Designing a minibinder against ribosomal protein bL21

The target, large ribosomal subunit protein bL21: MYAVFQSGGKQHRVSEGQVVRLEKLEKATGETVEFDSVLMVVNGEDVKIGAPVVTGAKVVAEVVAQGRGDKIKIVKFRRRKHSRKQQGHRQWFTEVKITGIQA

The starting binder, 93 residues long: GEEEREELLHYAEQLIQAIMRAFRGSREVARYLARRLVSILKEAKSAREAYRLIKKLRDSVLRGLKFFDPSERDVERVKELFREILRVLRRMQ

Backbone model:
Amino acid sequence: MYAVFQSGGKQHRVSEGQVVRLEKLEKATGETVEFDSVLMVVNGEDVKIGAPVVTGAKVVAEVVAQGRGDKIKIVKFRRRKHSRKQQGHRQWFTEVKITGIQA
Amino acid sequence: GEEEREELLHYAEQLIQAIMRAFRGSREVARYLARRLVSILKEAKSAREAYRLIKKLRDSVLRGLKFFDPSERDVERVKELFREILRVLRRMQ
């Protein structure tokens, strides 16, 4: 069984027990969150495709971490006689563990 | 008439194959959509009802395709076949 839900403008295909990294949510570690923007649920032969959301479906998760991601390389050009310098840019994220899919 | 029904069956068979190719990443989704197509064409009470339901199915198929990274060719073939079915159904109204 898996679902596709939307959070932070991105779509995530998930199954129960999976840990996924989402755009930052203002939630504490250990807090339960529910996502009702479920776009599709597939459970064997039982398929629900949203128009645009599957009414009554939700993905339930627990926040397991808040953090900053890996640096994104941003290249600044230095003319001639300079070495190229990389700048790090980190994005905040929230990791959640999927605890249930209700469809 | 009977000629339009045979034309519908012809396009429906091709559409089933196009759906199976476009959703090759999930047999479950492809079979569900194919069964929906067959059900609409067999059970609709009128060509007008079939037309409405096929439009809804088309929209569901195209939304669902977004999750399976389909080729442009597969998407265009699916769209073309839905268009042909809708054209036949419009003539039957």

The site is a stretch of target strands and loops. The binder's helix 2 rests Val29 and Tyr32 on target Val47, while its Arg31 forms a salt bridge with target Glu45. On helix 3, Arg63 hydrogen-bonds to the backbone of target Gly50, and Phe67 and Phe68 cover a hydrophobic patch made of target Val4, Leu39 and Met40.

All structures and outcomes here are computed, and none has been checked by experiment. Each variant is compared with the incumbent, the best design so far. Residues in the discussion are the binder's unless marked as the target's.

Putting arginine in place of Ser26 and alanine in place of Glu28 should make binding weaker. Ser26, in a loop, only grazes target Tyr2, and Glu28 brushes target Val42, Gly44 and Val47. Such light contacts do not explain the loss.

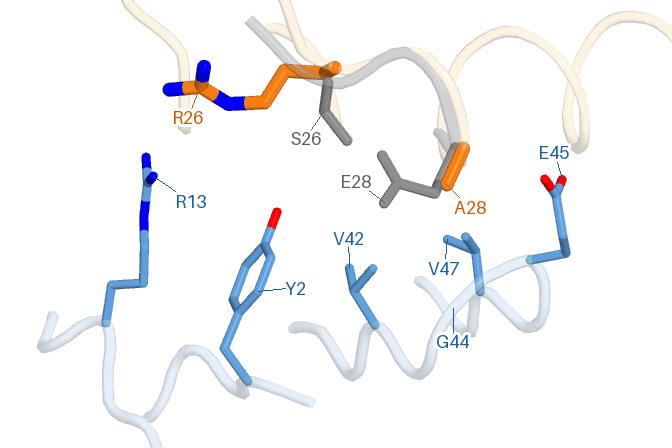
Arginine in place of Ser26 and alanine in place of Glu28 near target Tyr2, Val42 and Val47, with old side chains gray, new ones orange and target residues blue. In every panel, a dashed line is a polar contact in that particular model; the text follows the consensus of the predictions, so the two can differ.

With methionine in place of Glu28, lysine in place of Arg35, glutamine in place of Ser60 and serine in place of Arg63, affinity will probably decrease. Serine may be too short to reach target Gly50 as Arg63 does, though no swap is isolated.

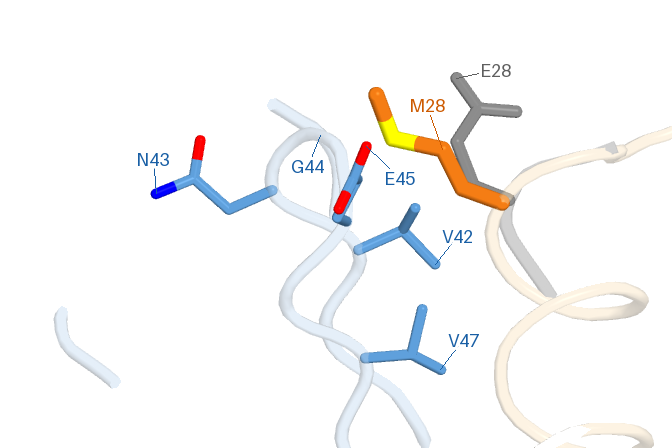
Methionine in place of Glu28, near target Val42, Glu45 and Val47.

Let's talk about valine in place of Leu62. It is predicted to hurt binding. Leu62 has no stable contact with the target, so the cause may be internal: beta-branched valine suits helices less well.

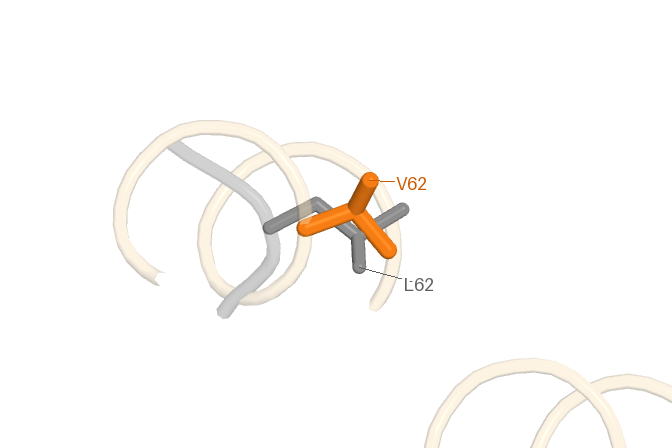
Valine in place of Leu62, with no target residue near enough to draw.

Alanine in place of Arg63 and glutamine in place of Phe68 should weaken binding. Alanine cannot make arginine's hydrogen bond to target Gly50, and polar glutamine replaces a ring lying on target Met40. Either could be responsible.

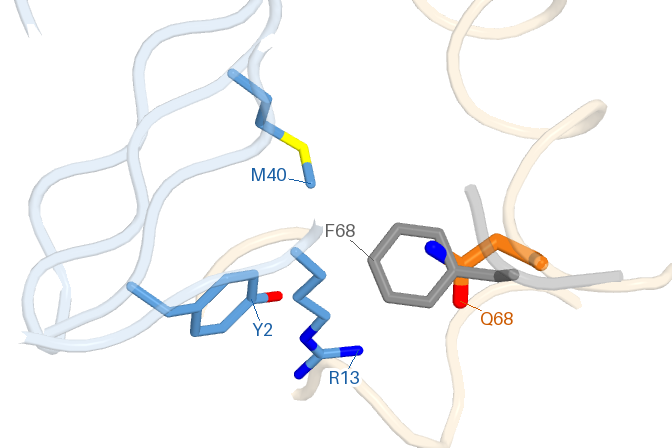
Glutamine in place of Phe68, near target Tyr2, Arg13 and Met40.

Given alanine in place of Val29, aspartate in place of Ser60, leucine in place of Phe67 and threonine in place of Phe68, affinity will probably fall. The side chains covering target Val47 and the hydrophobic patch shrink, which plausibly buries less nonpolar surface.

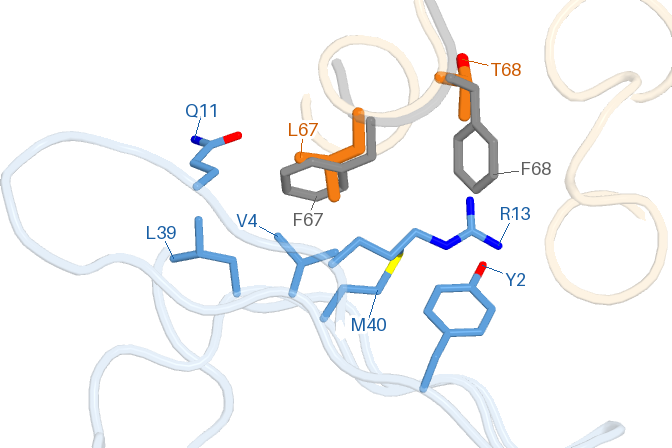
Leucine in place of Phe67 and threonine in place of Phe68, near target Val4, Leu39 and Met40.

Consider arginine in place of Leu53, aspartate in place of Lys56, threonine in place of Ser60 and leucine in place of Gly64. Together these helix 3 swaps are predicted to help binding, and the variant becomes the incumbent. Thr60 and Leu64 press against target Ile49, which their predecessors only skimmed, while positions 53 and 56 make no lasting contact. Better cover for Ile49 is a likely reason, though no swap earns the credit alone. Elsewhere Tyr32 reaches target Ile49 and Ser26 bonds to target Tyr2, while Val29 leaves target Val47.

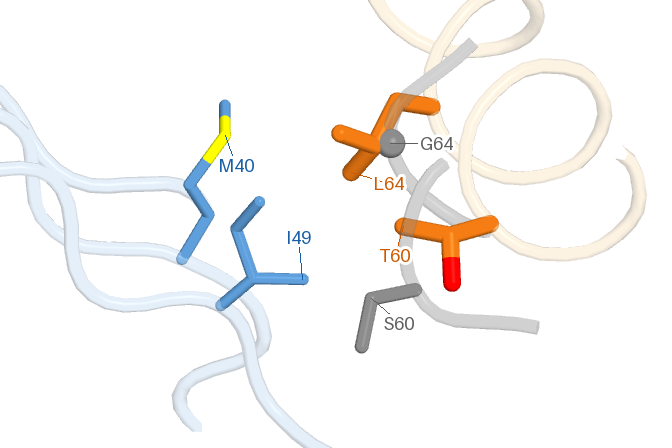
Leucine in place of Gly64 and threonine in place of Ser60, near target Met40 and Ile49.

Tyrosine in place of both Val29 and Phe67, glutamine in place of Tyr32 and glutamate in place of Arg35 should make binding far weaker. Arg35 now pairs with target Glu45, so reversing its charge invites repulsion. The other swaps may also disturb packing on both helices.

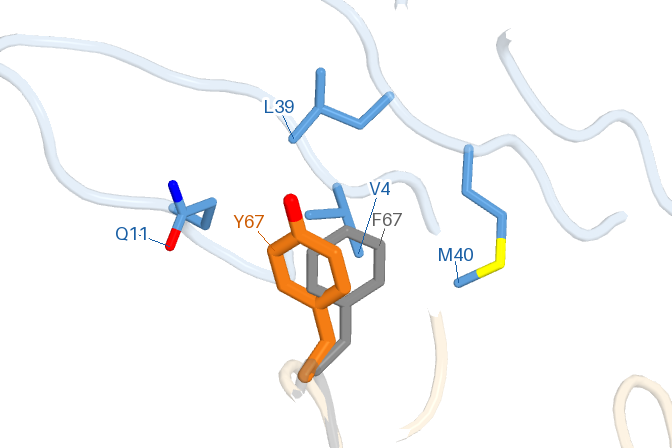
Tyrosine in place of Phe67, near target Val4, Gln11 and Leu39.

With arginine in place of Glu28 and histidine in place of Arg31, affinity will probably drop sharply. Glu28 sits against target Val42 and Gly44, and Arg31 pairs with target Glu45. Histidine, shorter and mostly neutral, is unlikely to keep that salt bridge.

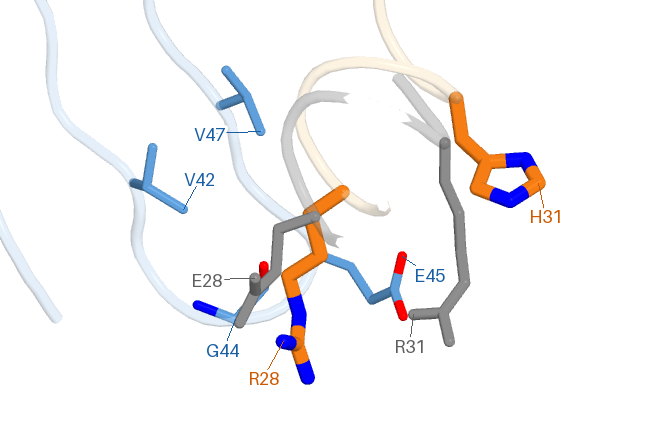
Arginine in place of Glu28 and histidine in place of Arg31, near target Val42, Gly44 and Glu45.

Take serine in place of Arg31, phenylalanine in place of Tyr32, methionine in place of Leu64 and tyrosine in place of Phe67. The set is expected to hurt binding. Serine gives up the salt bridge to target Glu45. The others look conservative, but each alters a side chain resting on the target, so the cause stays open.

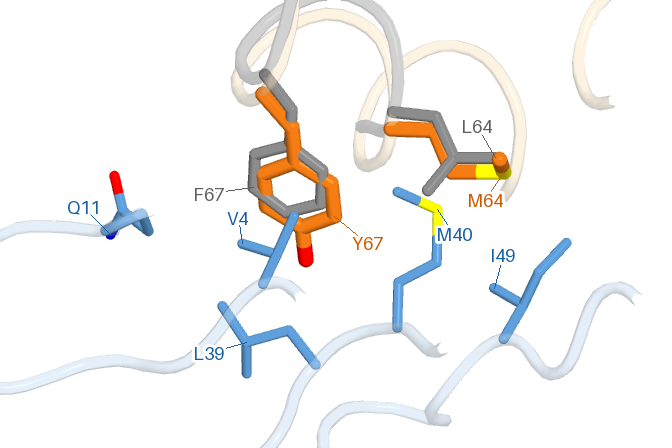
Tyrosine in place of Phe67 and methionine in place of Leu64, near target Val4, Leu39 and Ile49.

Arginine in place of Tyr32 should make binding tighter, and it is carried forward. The ring lay on target Val47 and Ile49, whereas arginine both leans on Val47 and hydrogen-bonds to its backbone. The binder shifts: Val29 regains target Val47, Leu33 meets target Ile49, and Arg36 bonds to that residue's backbone. These gains apparently outweigh the contacts that Ser26 and Glu28 lose.

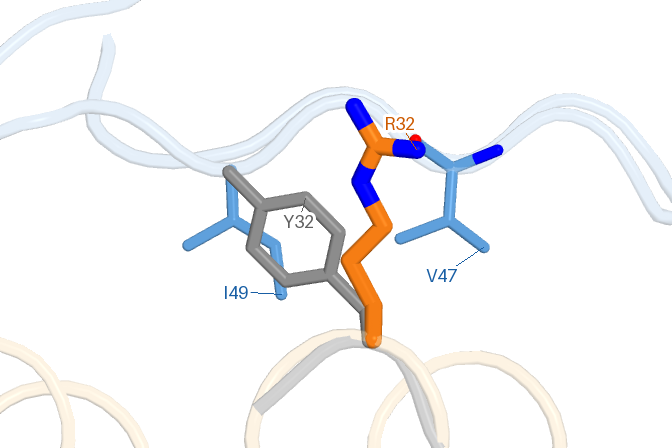
Arginine in place of Tyr32, near target Val47 and Ile49.

With asparagine in place of Ser26 and glutamine in place of Arg32, affinity will probably increase, giving a new incumbent. Gln32 keeps both the packing and the backbone bond at target Val47, so that contact seems to need no charge. Asn26 comes into light contact with target Val42 and Val47, and Val29 gains target Ile49. Either swap could supply the benefit.

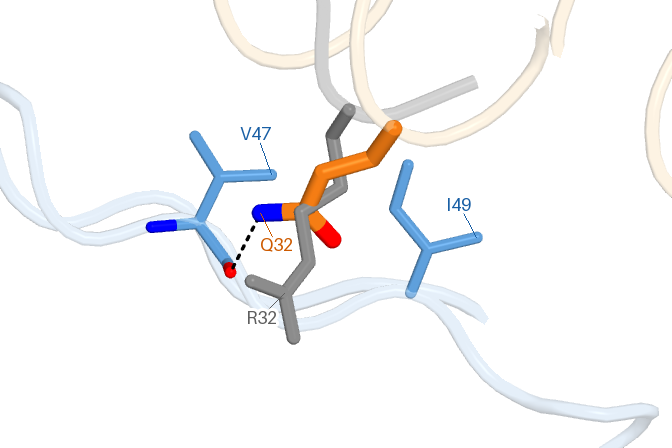
Glutamine in place of Arg32, near target Val47 and Ile49.

Let's look at tyrosine in place of both Val29 and Phe68, serine in place of Arg63 and aspartate in place of Phe67. Predicted binding suffers badly. Phe67 now lies across target Val4, Gln11, His12 and Arg13, a surface that small, charged aspartate would cover poorly. Tyrosine may also crowd Val29's niche among target Met40, Val47 and Ile49.

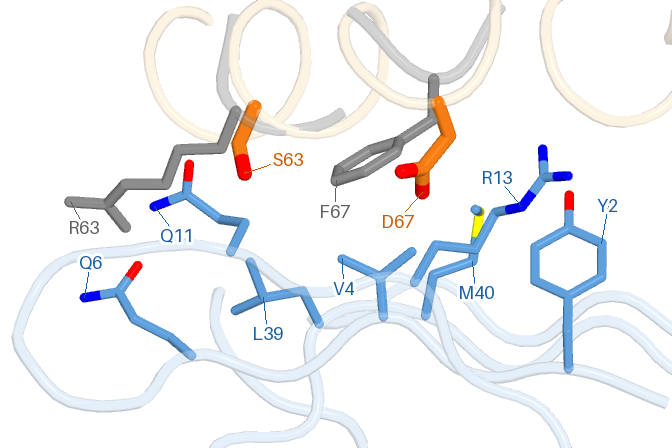
Aspartate in place of Phe67 and serine in place of Arg63, near target Val4, Gln11, Arg13 and Leu39.

Histidine in place of Glu28, glutamate in place of Leu33, leucine in place of Arg36 and threonine in place of Phe67 should weaken binding greatly. Several causes are plausible: a charge arrives beside target Ile49, leucine cannot make Arg36's backbone bonds, and the ring at 67 disappears.

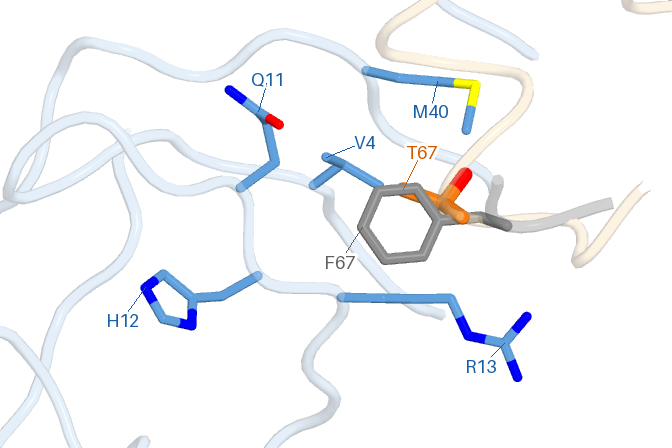
Threonine in place of Phe67, near target Val4, Gln11, His12 and Arg13.

With tyrosine in place of Phe67 alone, affinity will probably fall steeply. The only addition is a hydroxyl, yet no reliable bound arrangement emerges. Perhaps the ring's seat by target Val4 offers that group neither room nor a partner.

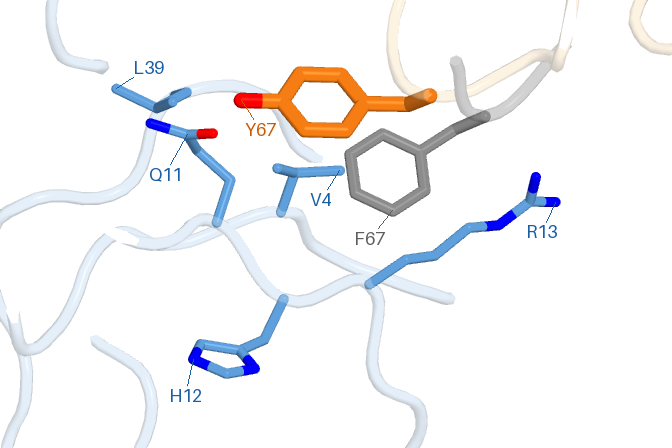
Tyrosine in place of Phe67, near target Val4, Gln11, His12 and Arg13.

Now consider tyrosine in place of Phe68. It is predicted to hurt binding severely. The ring stays on target Met40 and even gains a hydrogen bond to target Tyr2, so the contacts do not explain the result. An added hydrogen bond need not be a net gain.

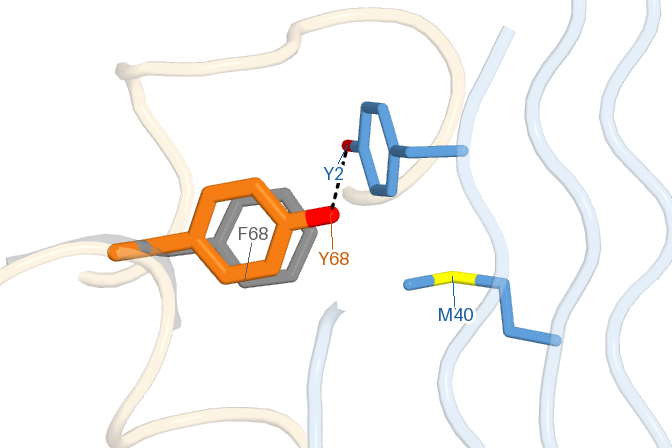
Tyrosine in place of Phe68, near target Tyr2 and Met40.

Glutamine in place of Arg36 should make binding weaker. From helix 2, arginine lies along target Ile49 and bonds to the backbone there and at target Gly50. Glutamine only skims this stretch, presumably because it is shorter.

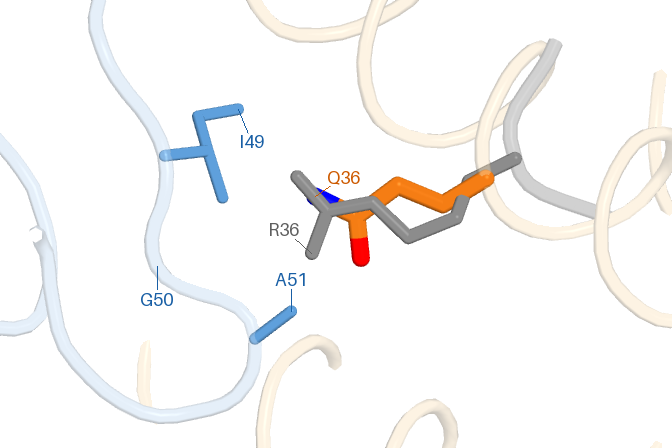
Glutamine in place of Arg36, near target Ile49, Gly50 and Ala51.

Given glutamine in place of Arg36 plus alanine in place of Val78, affinity will probably decrease. Here Gln36 does bond to the backbone of target Ile49, but it lacks arginine's packing and its bond to target Gly50. Position 78, on helix 4, has no persistent target contact either way, so losing Arg36 is the likelier cause.

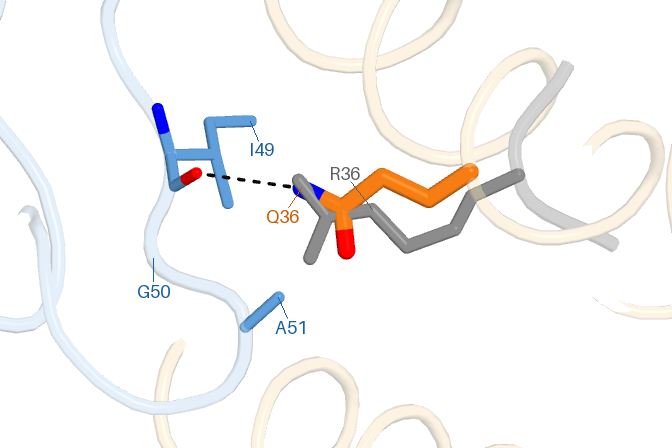
Glutamine in place of Arg36, beside target Ile49, Gly50 and Ala51.

Let's talk about lysine in place of Arg63. It is predicted to help binding and joins the incumbent. Arg63 by now rests on target Gln11 and Leu39. Lysine preserves those contacts and adds a hydrogen bond to target Gln6, suggesting that its compact tip fits better.

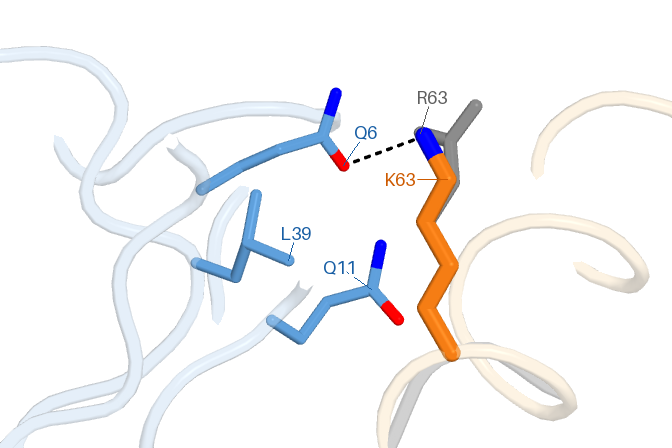
Lysine in place of Arg63, near target Gln6, Gln11 and Leu39.

Tyrosine in place of Gln32 and asparagine in place of Lys66 should make binding much weaker. Gln32 bonds to the backbone of target Val47, and Lys66 to target Gln11. Tyrosine lacked that backbone bond earlier, and asparagine may be too short to stand in for lysine.

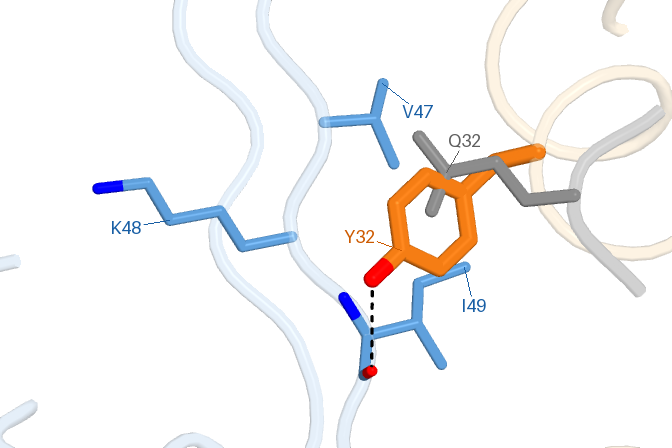
Tyrosine in place of Gln32, near target Val47, Lys48 and Ile49.

The best design overall carries Asn26, Gln32, Arg53, Asp56, Thr60, Lys63 and Leu64. It is predicted to bind far better than the start, with a confidently modelled interface.

Its sequence: GEEEREELLHYAEQLIQAIMRAFRGNREVARQLARRLVSILKEAKSAREAYRRIKDLRDTVLKLLKFFDPSERDVERVKELFREILRVLRRMQ

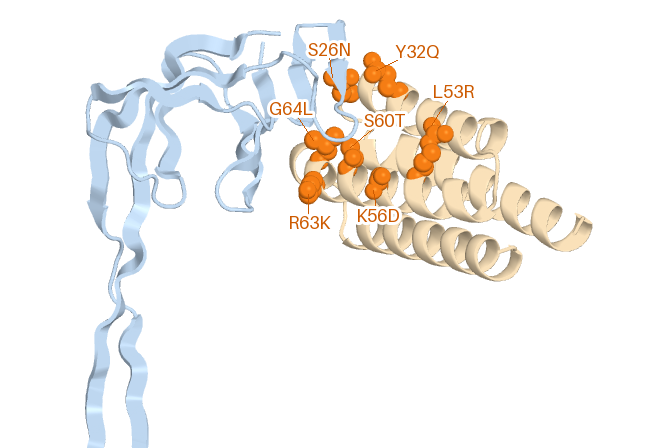
The final complex, with the target pale blue, the binder pale orange and side chains that differ from the start as orange spheres.

The predictions favor a binder that combines nonpolar packing with hydrogen bonds to the target's backbone. On helix 2, that means aliphatic Val29 and Leu33 around target Val47 and Ile49, a flexible donor such as glutamine at 32, and the long reach of arginine at 36. On helix 3, it means lysines at 63 and 66 for target Gln6 and Gln11, with Leu64, Phe67 and Phe68 over the patch around target Val4 and Met40. Single swaps support the preferences at 32, 36, 63, 67 and 68, while the rest rely on contacts and grouped swaps. The predictions argue against shortening Arg36, restoring tyrosine at 32, placing valine at 62 and, most strongly, adding a hydroxyl to Phe67 or Phe68.